# Designing a minibinder for the Cumulibacter YbaB/EbfC family nucleoid-associated protein

Target sequence: MSTDDDHRGPPDDVQLQSMRSFAESLRGQFETLVSEGPRLAREAREVSVTERSSDGLVKVTVDPRGAILALDLDPRIYRRPDARALGESILDTIRRASEAAQERVLDIFEPVVPRDQMRVQLQGSPEDVLEDVQDRLNRREGM

Starting binder: SLIAEIAVLIFNSDPDDNGEVARAILDAIKAYSKDGEVSDEELENLFELVLDYAEDNEELKEEIRKTKKELL

Predicted complex (target, then binder):
Amino acid sequence: MSTDDDHRGPPDDVQLQSMRSFAESLRGQFETLVSEGPRLAREAREVSVTERSSDGLVKVTVDPRGAILALDLDPRIYRRPDARALGESILDTIRRASEAAQERVLDIFEPVVPRDQMRVQLQGSPEDVLEDVQDRLNRREGM
Amino acid sequence: SLIAEIAVLIFNSDPDDNGEVARAILDAIKAYSKDGEVSDEELENLFELVLDYAEDNEELKEEIRKTKKELL
Repeated sequence: MSTDDDHRGPPDDVQLQSMRSFAESLRGQFETLVSEGPRLAREAREVSVTERSSDGLVKVTVDPRGAILALDLDPRIYRRPDARALGESILDTIRRASEAAQERVLDIFEPVVPRDQMRVQLQGSPEDVLEDVQDRLNRREGM
Repeated sequence: SLIAEIAVLIFNSDPDDNGEVARAILDAIKAYSKDGEVSDEELENLFELVLDYAEDNEELKEEIRKTKKELL
């Protein structure tokens, strides 16, 4: 062998053992998630986020999934009625509340799942992962 | 990743309903095993973990064992 700094091509027995050790570490992450996940989910279910519009006329409260628990409107909205502006303010307040709730959930799960990975799954991308899983299962039932 | 998908399924499940949580995990395992992403050894380890989660719930354990036999 004429190389001091050259990496070997195919893995040897030591490298194969290291690859198997890495795979076992991934199983350890799953063990932690299964054992602690339900406690973290229970903690996440207690999350409640309240946001207000900048003028204080709109207040929205959401649950950890972003579902709206409350919408409170200040009576001053009737003094200068502007349905379009009010509607835009409500939508903006809901969006900010939903985003804040998601960040709280990510904080809670961060010890067991990287935020970026979990954020993708929570956001409901155009290809919802939960829907993909259910589609795979449904395709197999018709054997 | 499988870890993130399971975390979201657990997050969406009722944490006080062991059956709902376990079924969400089983569905995720089934989907990934069909794509060849999980080896038989990994499946055995995952099923052992899910069975431990079920503790004394015999109905849940039976569902887990049935799923295991299907995927073997």

All structures and binding outcomes here were predicted by computer, not measured.

## Helix 1 and its neighbours

The first variant made p.Glu5Lys, p.Ala7Ile and p.Lys34Glu in the starting binder, the initial baseline. Glu5 had grazed target Gln121, Ala7 had nestled against target Leu33, Phe109, Val113 and Met118, and Lys34 had faced target Arg140. With these edits, the binder was predicted to underperform the baseline, so they were dropped. No reliable pose emerged; branched isoleucine may have fitted poorly.

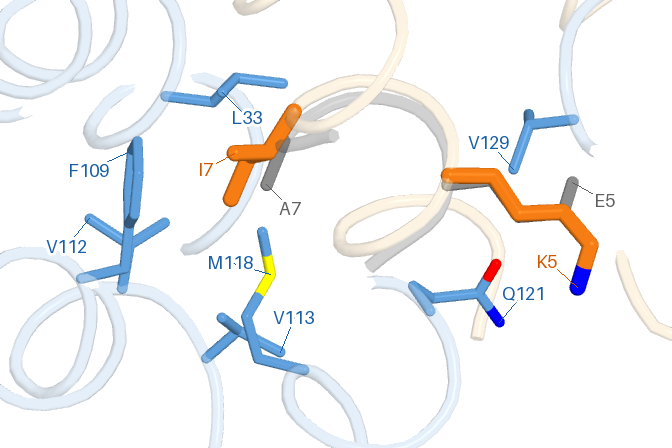
Edits p.Ala7Ile and p.Glu5Lys (old side chains gray, new orange) beside target Phe109, Met118 and Gln121 (blue). Throughout, dashed lines are the polar contacts of just the one model drawn; the description keeps to bonds found in a majority of the models.

Next came p.Ile6Val, p.Ser13Gly and p.Glu42Gln. Ile6 had touched target Phe30 and Leu33, Ser13's backbone had hydrogen-bonded to target Arg45, and Glu42 had lacked a steady partner. Predicted binding went up, making this the baseline. Val6 kept Leu33, binder Leu2 and Gln42 met Phe30, and binder Ile10's backbone bonded to Arg45. Less bulk and charge near Phe30 may have eased packing.

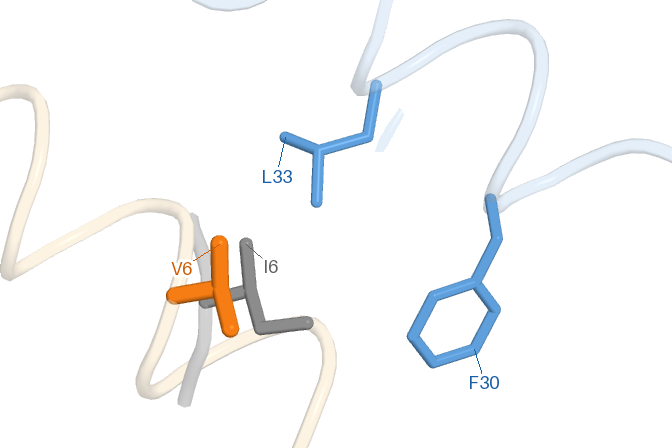
Edit p.Ile6Val beside target Phe30 and Leu33.

Before p.Phe11Met, p.Gly13Leu and p.Leu46Asp, Phe11 had sat in a target pocket including Ala44, Pro64, Val105, Phe109 and Leu122, Gly13 had brushed target Arg45, and Leu46 had met target Phe30. The edits seemed to strongly disfavor the modelled complex. No dependable pose remained, plausibly because the pocket lost its ring and Phe30 faced a charge.

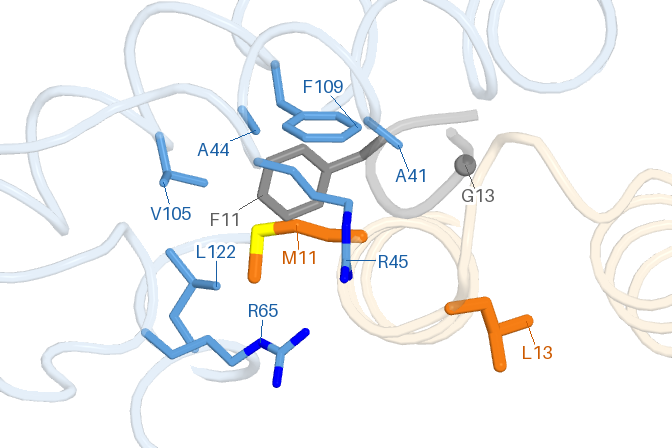
Edits p.Phe11Met and p.Gly13Leu near target Arg45, Val105 and Phe109.

Another variant paired p.Asn12His with p.Pro15Val. Asn12 had hydrogen-bonded to target Arg65, while Pro15 had skimmed target Arg45. The computed verdict was strongly destabilizing. The binder shifted, and both new residues touched Arg65 without that bond. Losing it, or proline's loop rigidity, could have been responsible.

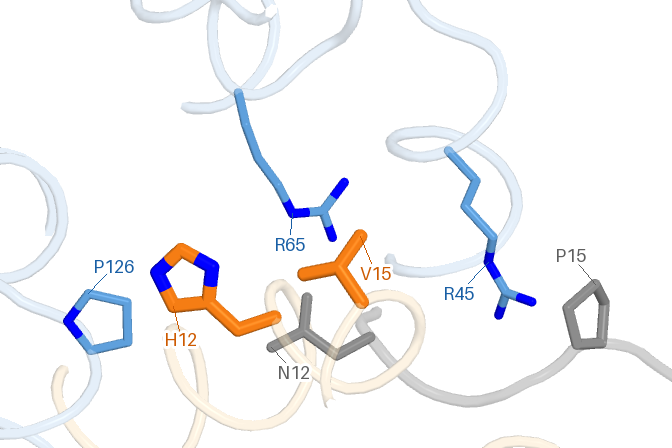
Edits p.Asn12His and p.Pro15Val near target Arg45, Arg65 and Pro126.

The binder was then changed by p.Ala4Met, p.Glu41Ile and p.Gln42Asp, at residues bordering target Gln117, Arg27 and Phe30 respectively. Predicted binding was impaired. Met4 additionally reached target Val113, Met118 and Gln121, but binder Ser1 lost its hydrogen bond to Gln117, and Asp42 put charge against Phe30, perhaps outweighing the added packing.

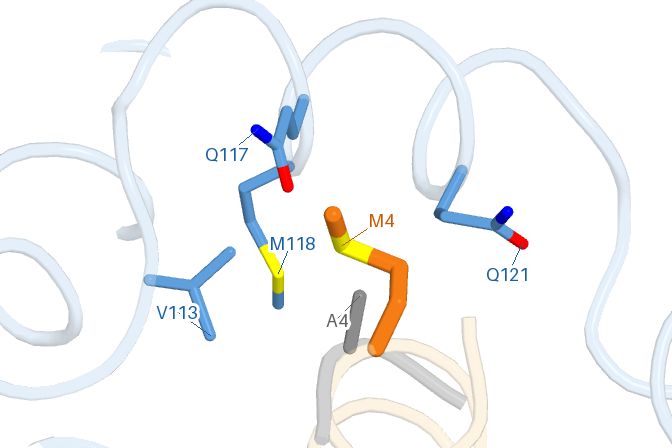
Edit p.Ala4Met among target Val113, Gln117, Met118 and Gln121.

Edits p.Ile3Thr, p.Glu5Arg and p.Leu46Met followed. Ile3 had contacted target Gln29, Phe30 and Val112, Glu5 target Gln121, and Leu46 target Phe30. The predicted interaction was essentially undisturbed, and the baseline stayed. In a shifted pose, Thr3 retained Phe30 and Met46 met target Glu31; fresh packing on target Leu33 may have offset the losses.

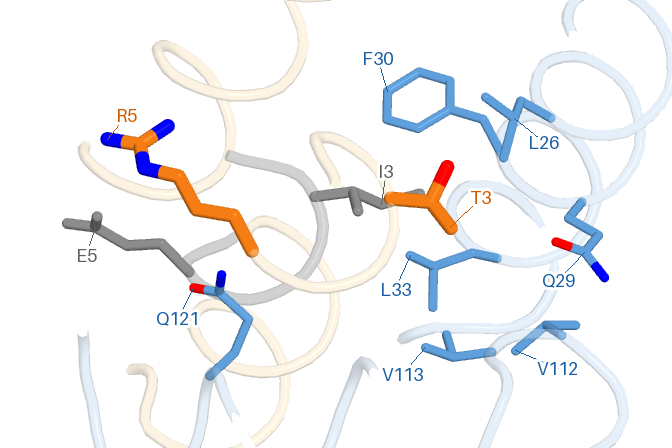
Edits p.Ile3Thr and p.Glu5Arg near target Phe30, Val112 and Gln121.

The same Ile3 and Glu5 contacts were at stake in p.Ile3Leu, p.Glu5Ser and p.Ile10Ala, along with Ile10's against target Ala41. This binder was expected to fall far short of the baseline. It had no trustworthy pose, though shrinking Ile10 plausibly left a hydrophobic gap.

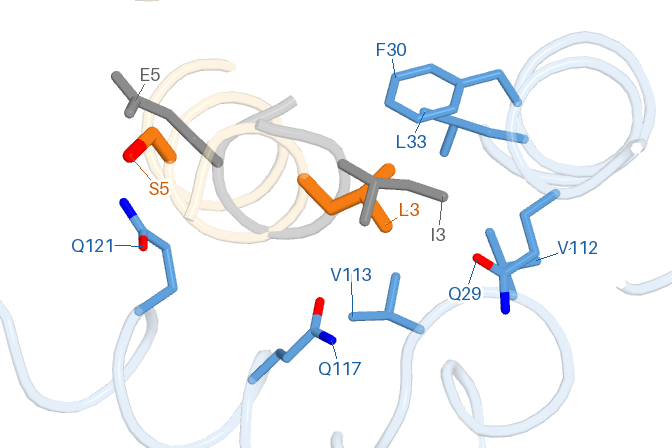
Edits p.Ile3Leu and p.Glu5Ser near target Gln29, Phe30 and Gln121.

The reversions p.Val6Ile and p.Gln42Glu altered residues resting on target Leu33 and Phe30 respectively. Predicted binding went down sharply. Ile6 regained Phe30, Glu42 left it, and binder Ile10 lost target Ala41 and Arg45. Since binder Gly13 remained, the earlier gain apparently depended on Val6, Gln42 or both.

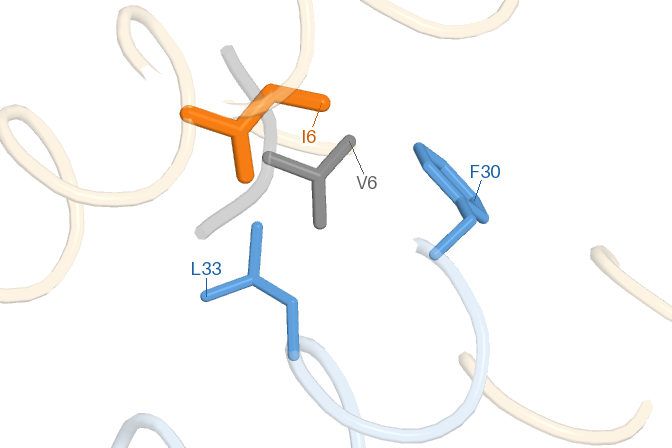
Edit p.Val6Ile beside target Phe30 and Leu33.

## Helix 3 and the surface around target Phe30

Before p.Asn45Phe and p.Asp52Tyr, Asn45 had touched only target Phe30, and Asp52 had made no lasting contact. The pair seemed to favor the modelled complex and was carried forward. Phe45 spread across target Arg27, Phe30, Glu31 and Val34, while Tyr52 met target Pro38 and hydrogen-bonded to target Arg42. Either ring could have helped by burying more surface.

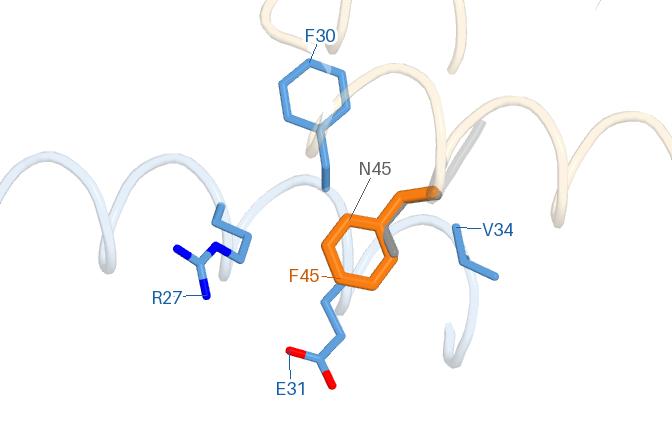
Edit p.Asn45Phe against target Arg27, Phe30, Glu31 and Val34.

The next variant carried p.Leu2Lys, p.Asn12Leu and p.Leu49Lys. Leu2 had touched target Phe30, Asn12 had bonded to target Arg65, and Leu49 had covered target Leu33, Val34 and Pro38. The computed verdict was destabilizing. The pose moved, Lys2 disengaged, Leu12 lacked the hydrogen bond and Lys49 kept only Val34. Lysines probably suited this nonpolar surface poorly.

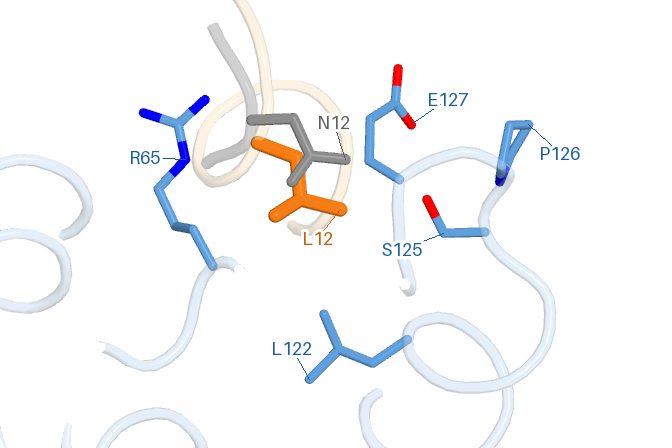
Edit p.Asn12Leu near target Arg65 and Pro126.

The binder next received p.Ser1Asp, p.Lys34Glu and p.Phe45Arg. Ser1 had bonded to target Gln117, Lys34 had touched target Arg140, and Phe45 had covered the target's Phe30 patch. Predicted binding suffered. Asp1 kept its bond, and Glu34 and binder Arg45 formed salt bridges with target Arg140 and Glu31 respectively. These perhaps could not repay the packing lost at target Arg27.

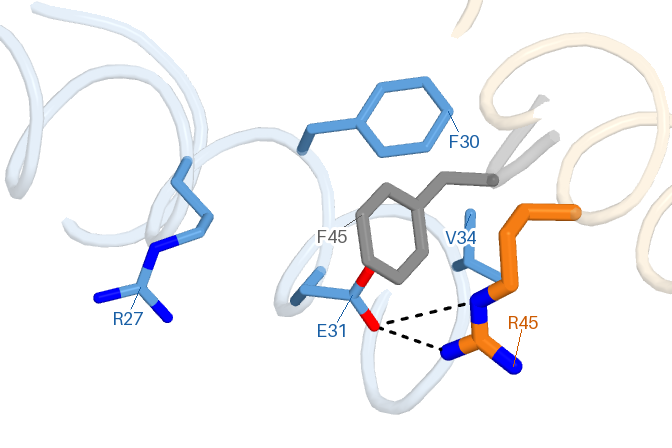
Edit p.Phe45Arg near target Arg27, Phe30 and Glu31.

Then p.Phe45Arg came with p.Leu49Val and p.Tyr53Phe, replacing residues that together had lined the target helix from Arg27 to Pro38. The predicted interaction was severely undermined. Without a reliable pose the cause stayed uncertain, though helix 3 may have surrendered too much nonpolar surface.

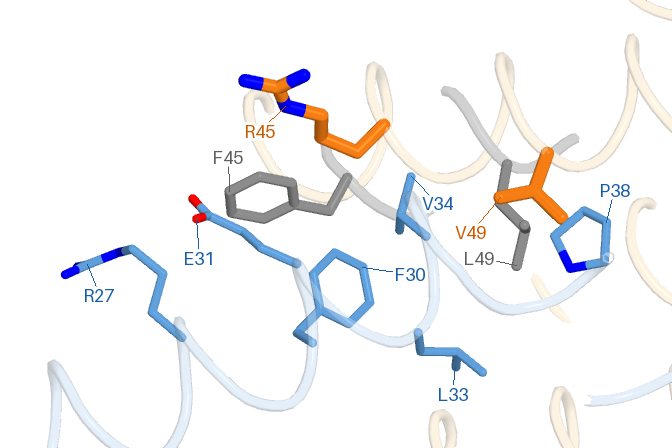
Edits p.Phe45Arg and p.Leu49Val near target Phe30, Val34 and Pro38.

Edits p.Ile10Gln, p.Asn12Glu and p.Phe45His replaced partners of target Ala41, Arg65 and the Phe30 patch respectively. With them, the binder was predicted to trail the baseline badly. No convincing pose was found, possibly because two hydrophobic contacts turned polar at once.

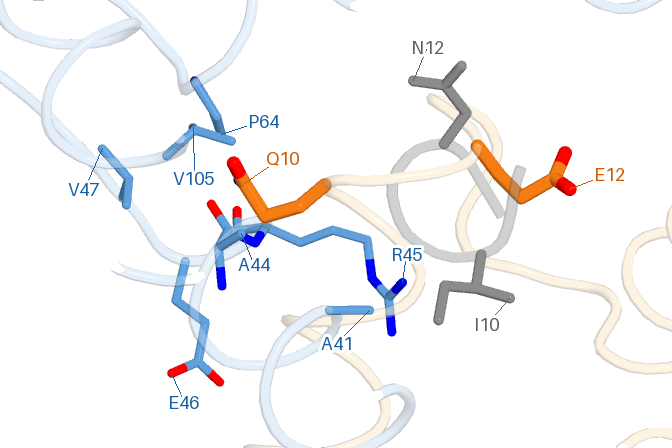
Edits p.Ile10Gln and p.Asn12Glu near target Ala41, Arg45 and Pro64.

In p.Ile3Thr, p.Gln42Trp and p.Phe45Asn, every outgoing residue had touched target Phe30. Predicted binding dropped steeply. Trp42 reached target Arg27 and Phe30, but Thr3 lost target Gln29 and Val112, and Asn45 merely grazed target Val34. Since Thr3 had been tolerated earlier, the helix 3 edits seemed likelier causes.

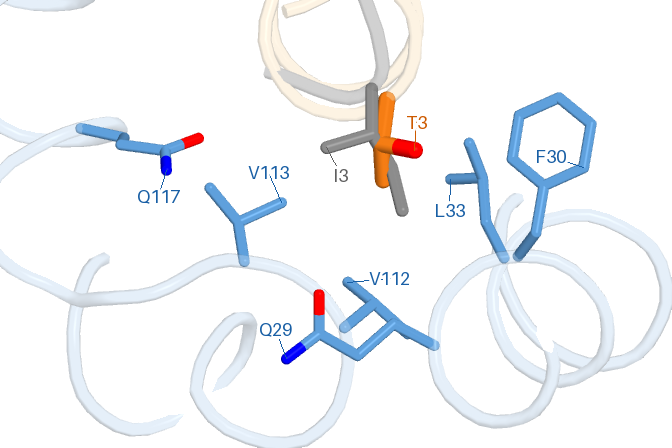
Edit p.Ile3Thr near target Gln29, Phe30, Leu33 and Val112.

## The hydrophobic centre and its rim

Before p.Ile3Leu, p.Ala7Met and p.Glu48Lys, Ile3 had contacted target Gln29, Phe30, Leu33 and Val112, Ala7 target Phe109 and Met118, and Glu48, faintly, target Val34. The edits seemed to favor the modelled complex, which became the baseline. Leu3 lost Val112 and Lys48 stayed peripheral, whereas Met7 added target Gly37 and Val113. Flexible methionine plausibly filled spare room, though its effect was not isolated.

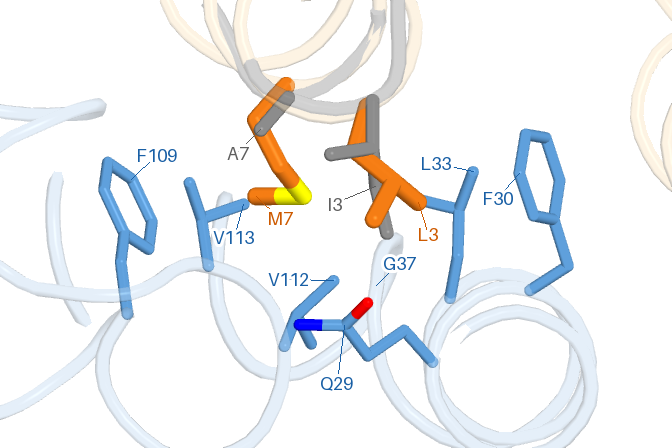
Edits p.Ile3Leu and p.Ala7Met among target Phe30, Gly37, Phe109 and Val113.

Another variant combined p.Leu46Glu and p.Tyr52Ile, at residues lying against target Phe30 and Pro38 respectively. The computed verdict was strongly destabilizing. Glu46 stayed on Phe30, Ile52 disengaged, and binder Ile10 lost target Ala41 and Arg45. Burying a carboxylate and removing the tyrosine were both plausible costs.

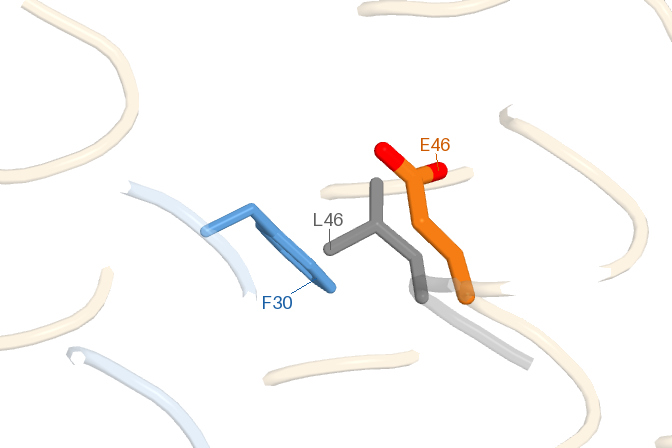
Edit p.Leu46Glu beside target Phe30.

The binder then took p.Glu5Asp, p.Ala31Ser and p.Tyr52Ala. Glu5 had lain by target Val129 and Asp132, Ala31 by target Arg136 and Leu137, and Tyr52 on target Pro38. Predicted binding weakened. Asp5 gained a salt bridge to Arg136 and Ser31 a hydrogen bond to Leu137's backbone, but Ala52 lost Pro38, again suggesting that the ring mattered.

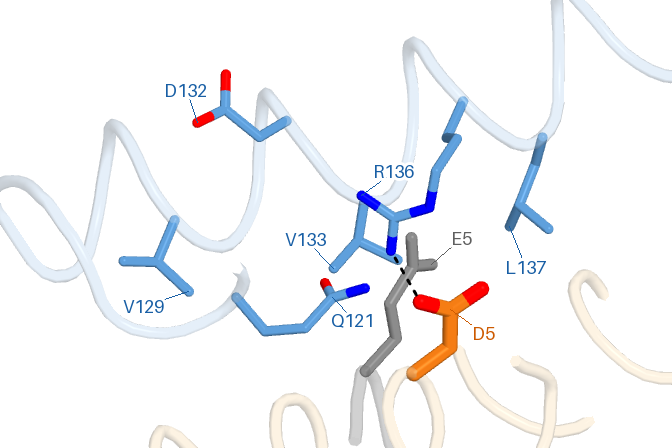
Edit p.Glu5Asp near target Asp132, Val133 and Arg136.

Edits p.Leu3Asp and p.Phe11Leu replaced a partner of target Phe30 and Leu33 and the ring in the target's Val105 pocket. The predicted interaction was badly undermined. No credible pose survived; a charge on nonpolar surface and an underfilled pocket were both possible reasons.

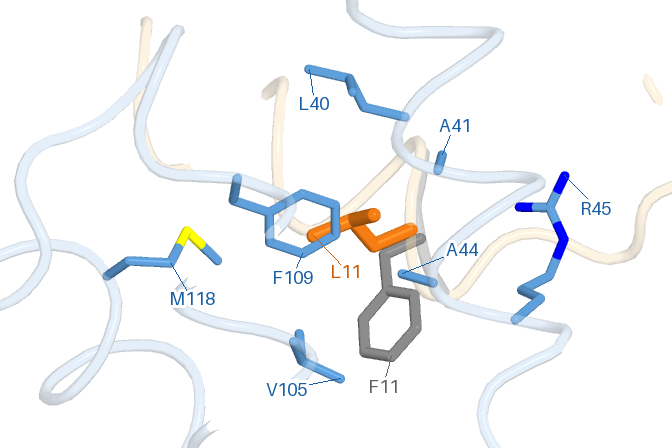
Edit p.Phe11Leu among target Ala44, Val105 and Phe109.

Before p.Glu41Asp and p.Phe45Lys, Glu41 had formed a salt bridge with target Arg27, and Phe45 had covered target Arg27, Phe30, Glu31 and Val34. This binder was predicted to track the baseline closely and was not adopted. Asp41 kept the bridge, and Lys45 retained all but Arg27, its long aliphatic stem perhaps standing in for the ring.

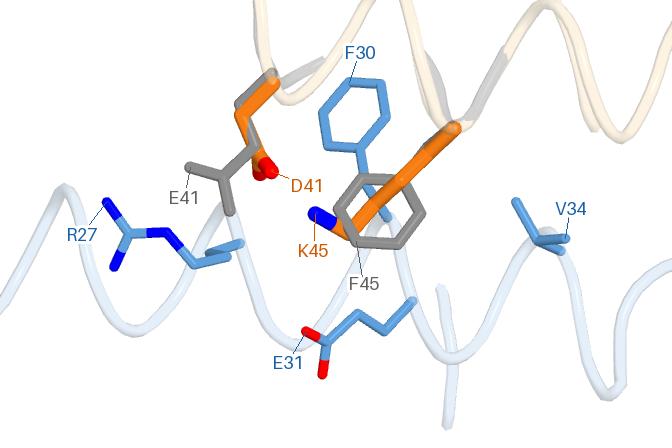
Edits p.Phe45Lys and p.Glu41Asp near target Arg27, Phe30, Glu31 and Val34.

## The whole interface

The best design, predicted to bind far better than the start, carried p.Ile3Leu, p.Ile6Val, p.Ala7Met, p.Ser13Gly, p.Glu42Gln, p.Asn45Phe, p.Glu48Lys and p.Asp52Tyr.

Final binder: SLLAEVMVLIFNGDPDDNGEVARAILDAIKAYSKDGEVSDEQLEFLFKLVLYYAEDNEELKEEIRKTKKELL

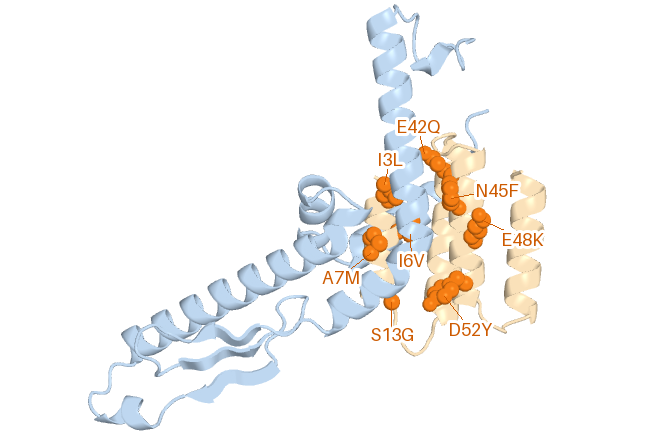
The final complex, with the target pale blue, the binder pale orange and altered side chains as orange spheres.

The predictions favored a broad hydrophobic face. On binder helix 1, that meant Leu3 and a compact Val6 by target Leu33, a flexible Met7 against target Phe109 and Met118, Ile10 on target Ala41, and aromatic Phe11 in its pocket, with Asn12 retained alongside. On helix 3, they favored neutral Gln42 and nonpolar Leu46 on target Phe30, a residue 45 able to span target Phe30 to Val34 (phenylalanine, though lysine was tolerated), and Leu49 and Tyr52 over target Pro38.

Because edits came in groups, individual preferences remained inferences. The predictions argued against acids at binder positions 3, 42 and 46, against shrinking residues 10, 11, 49 or 52, and against trading hydrophobic packing for salt bridges at the rim.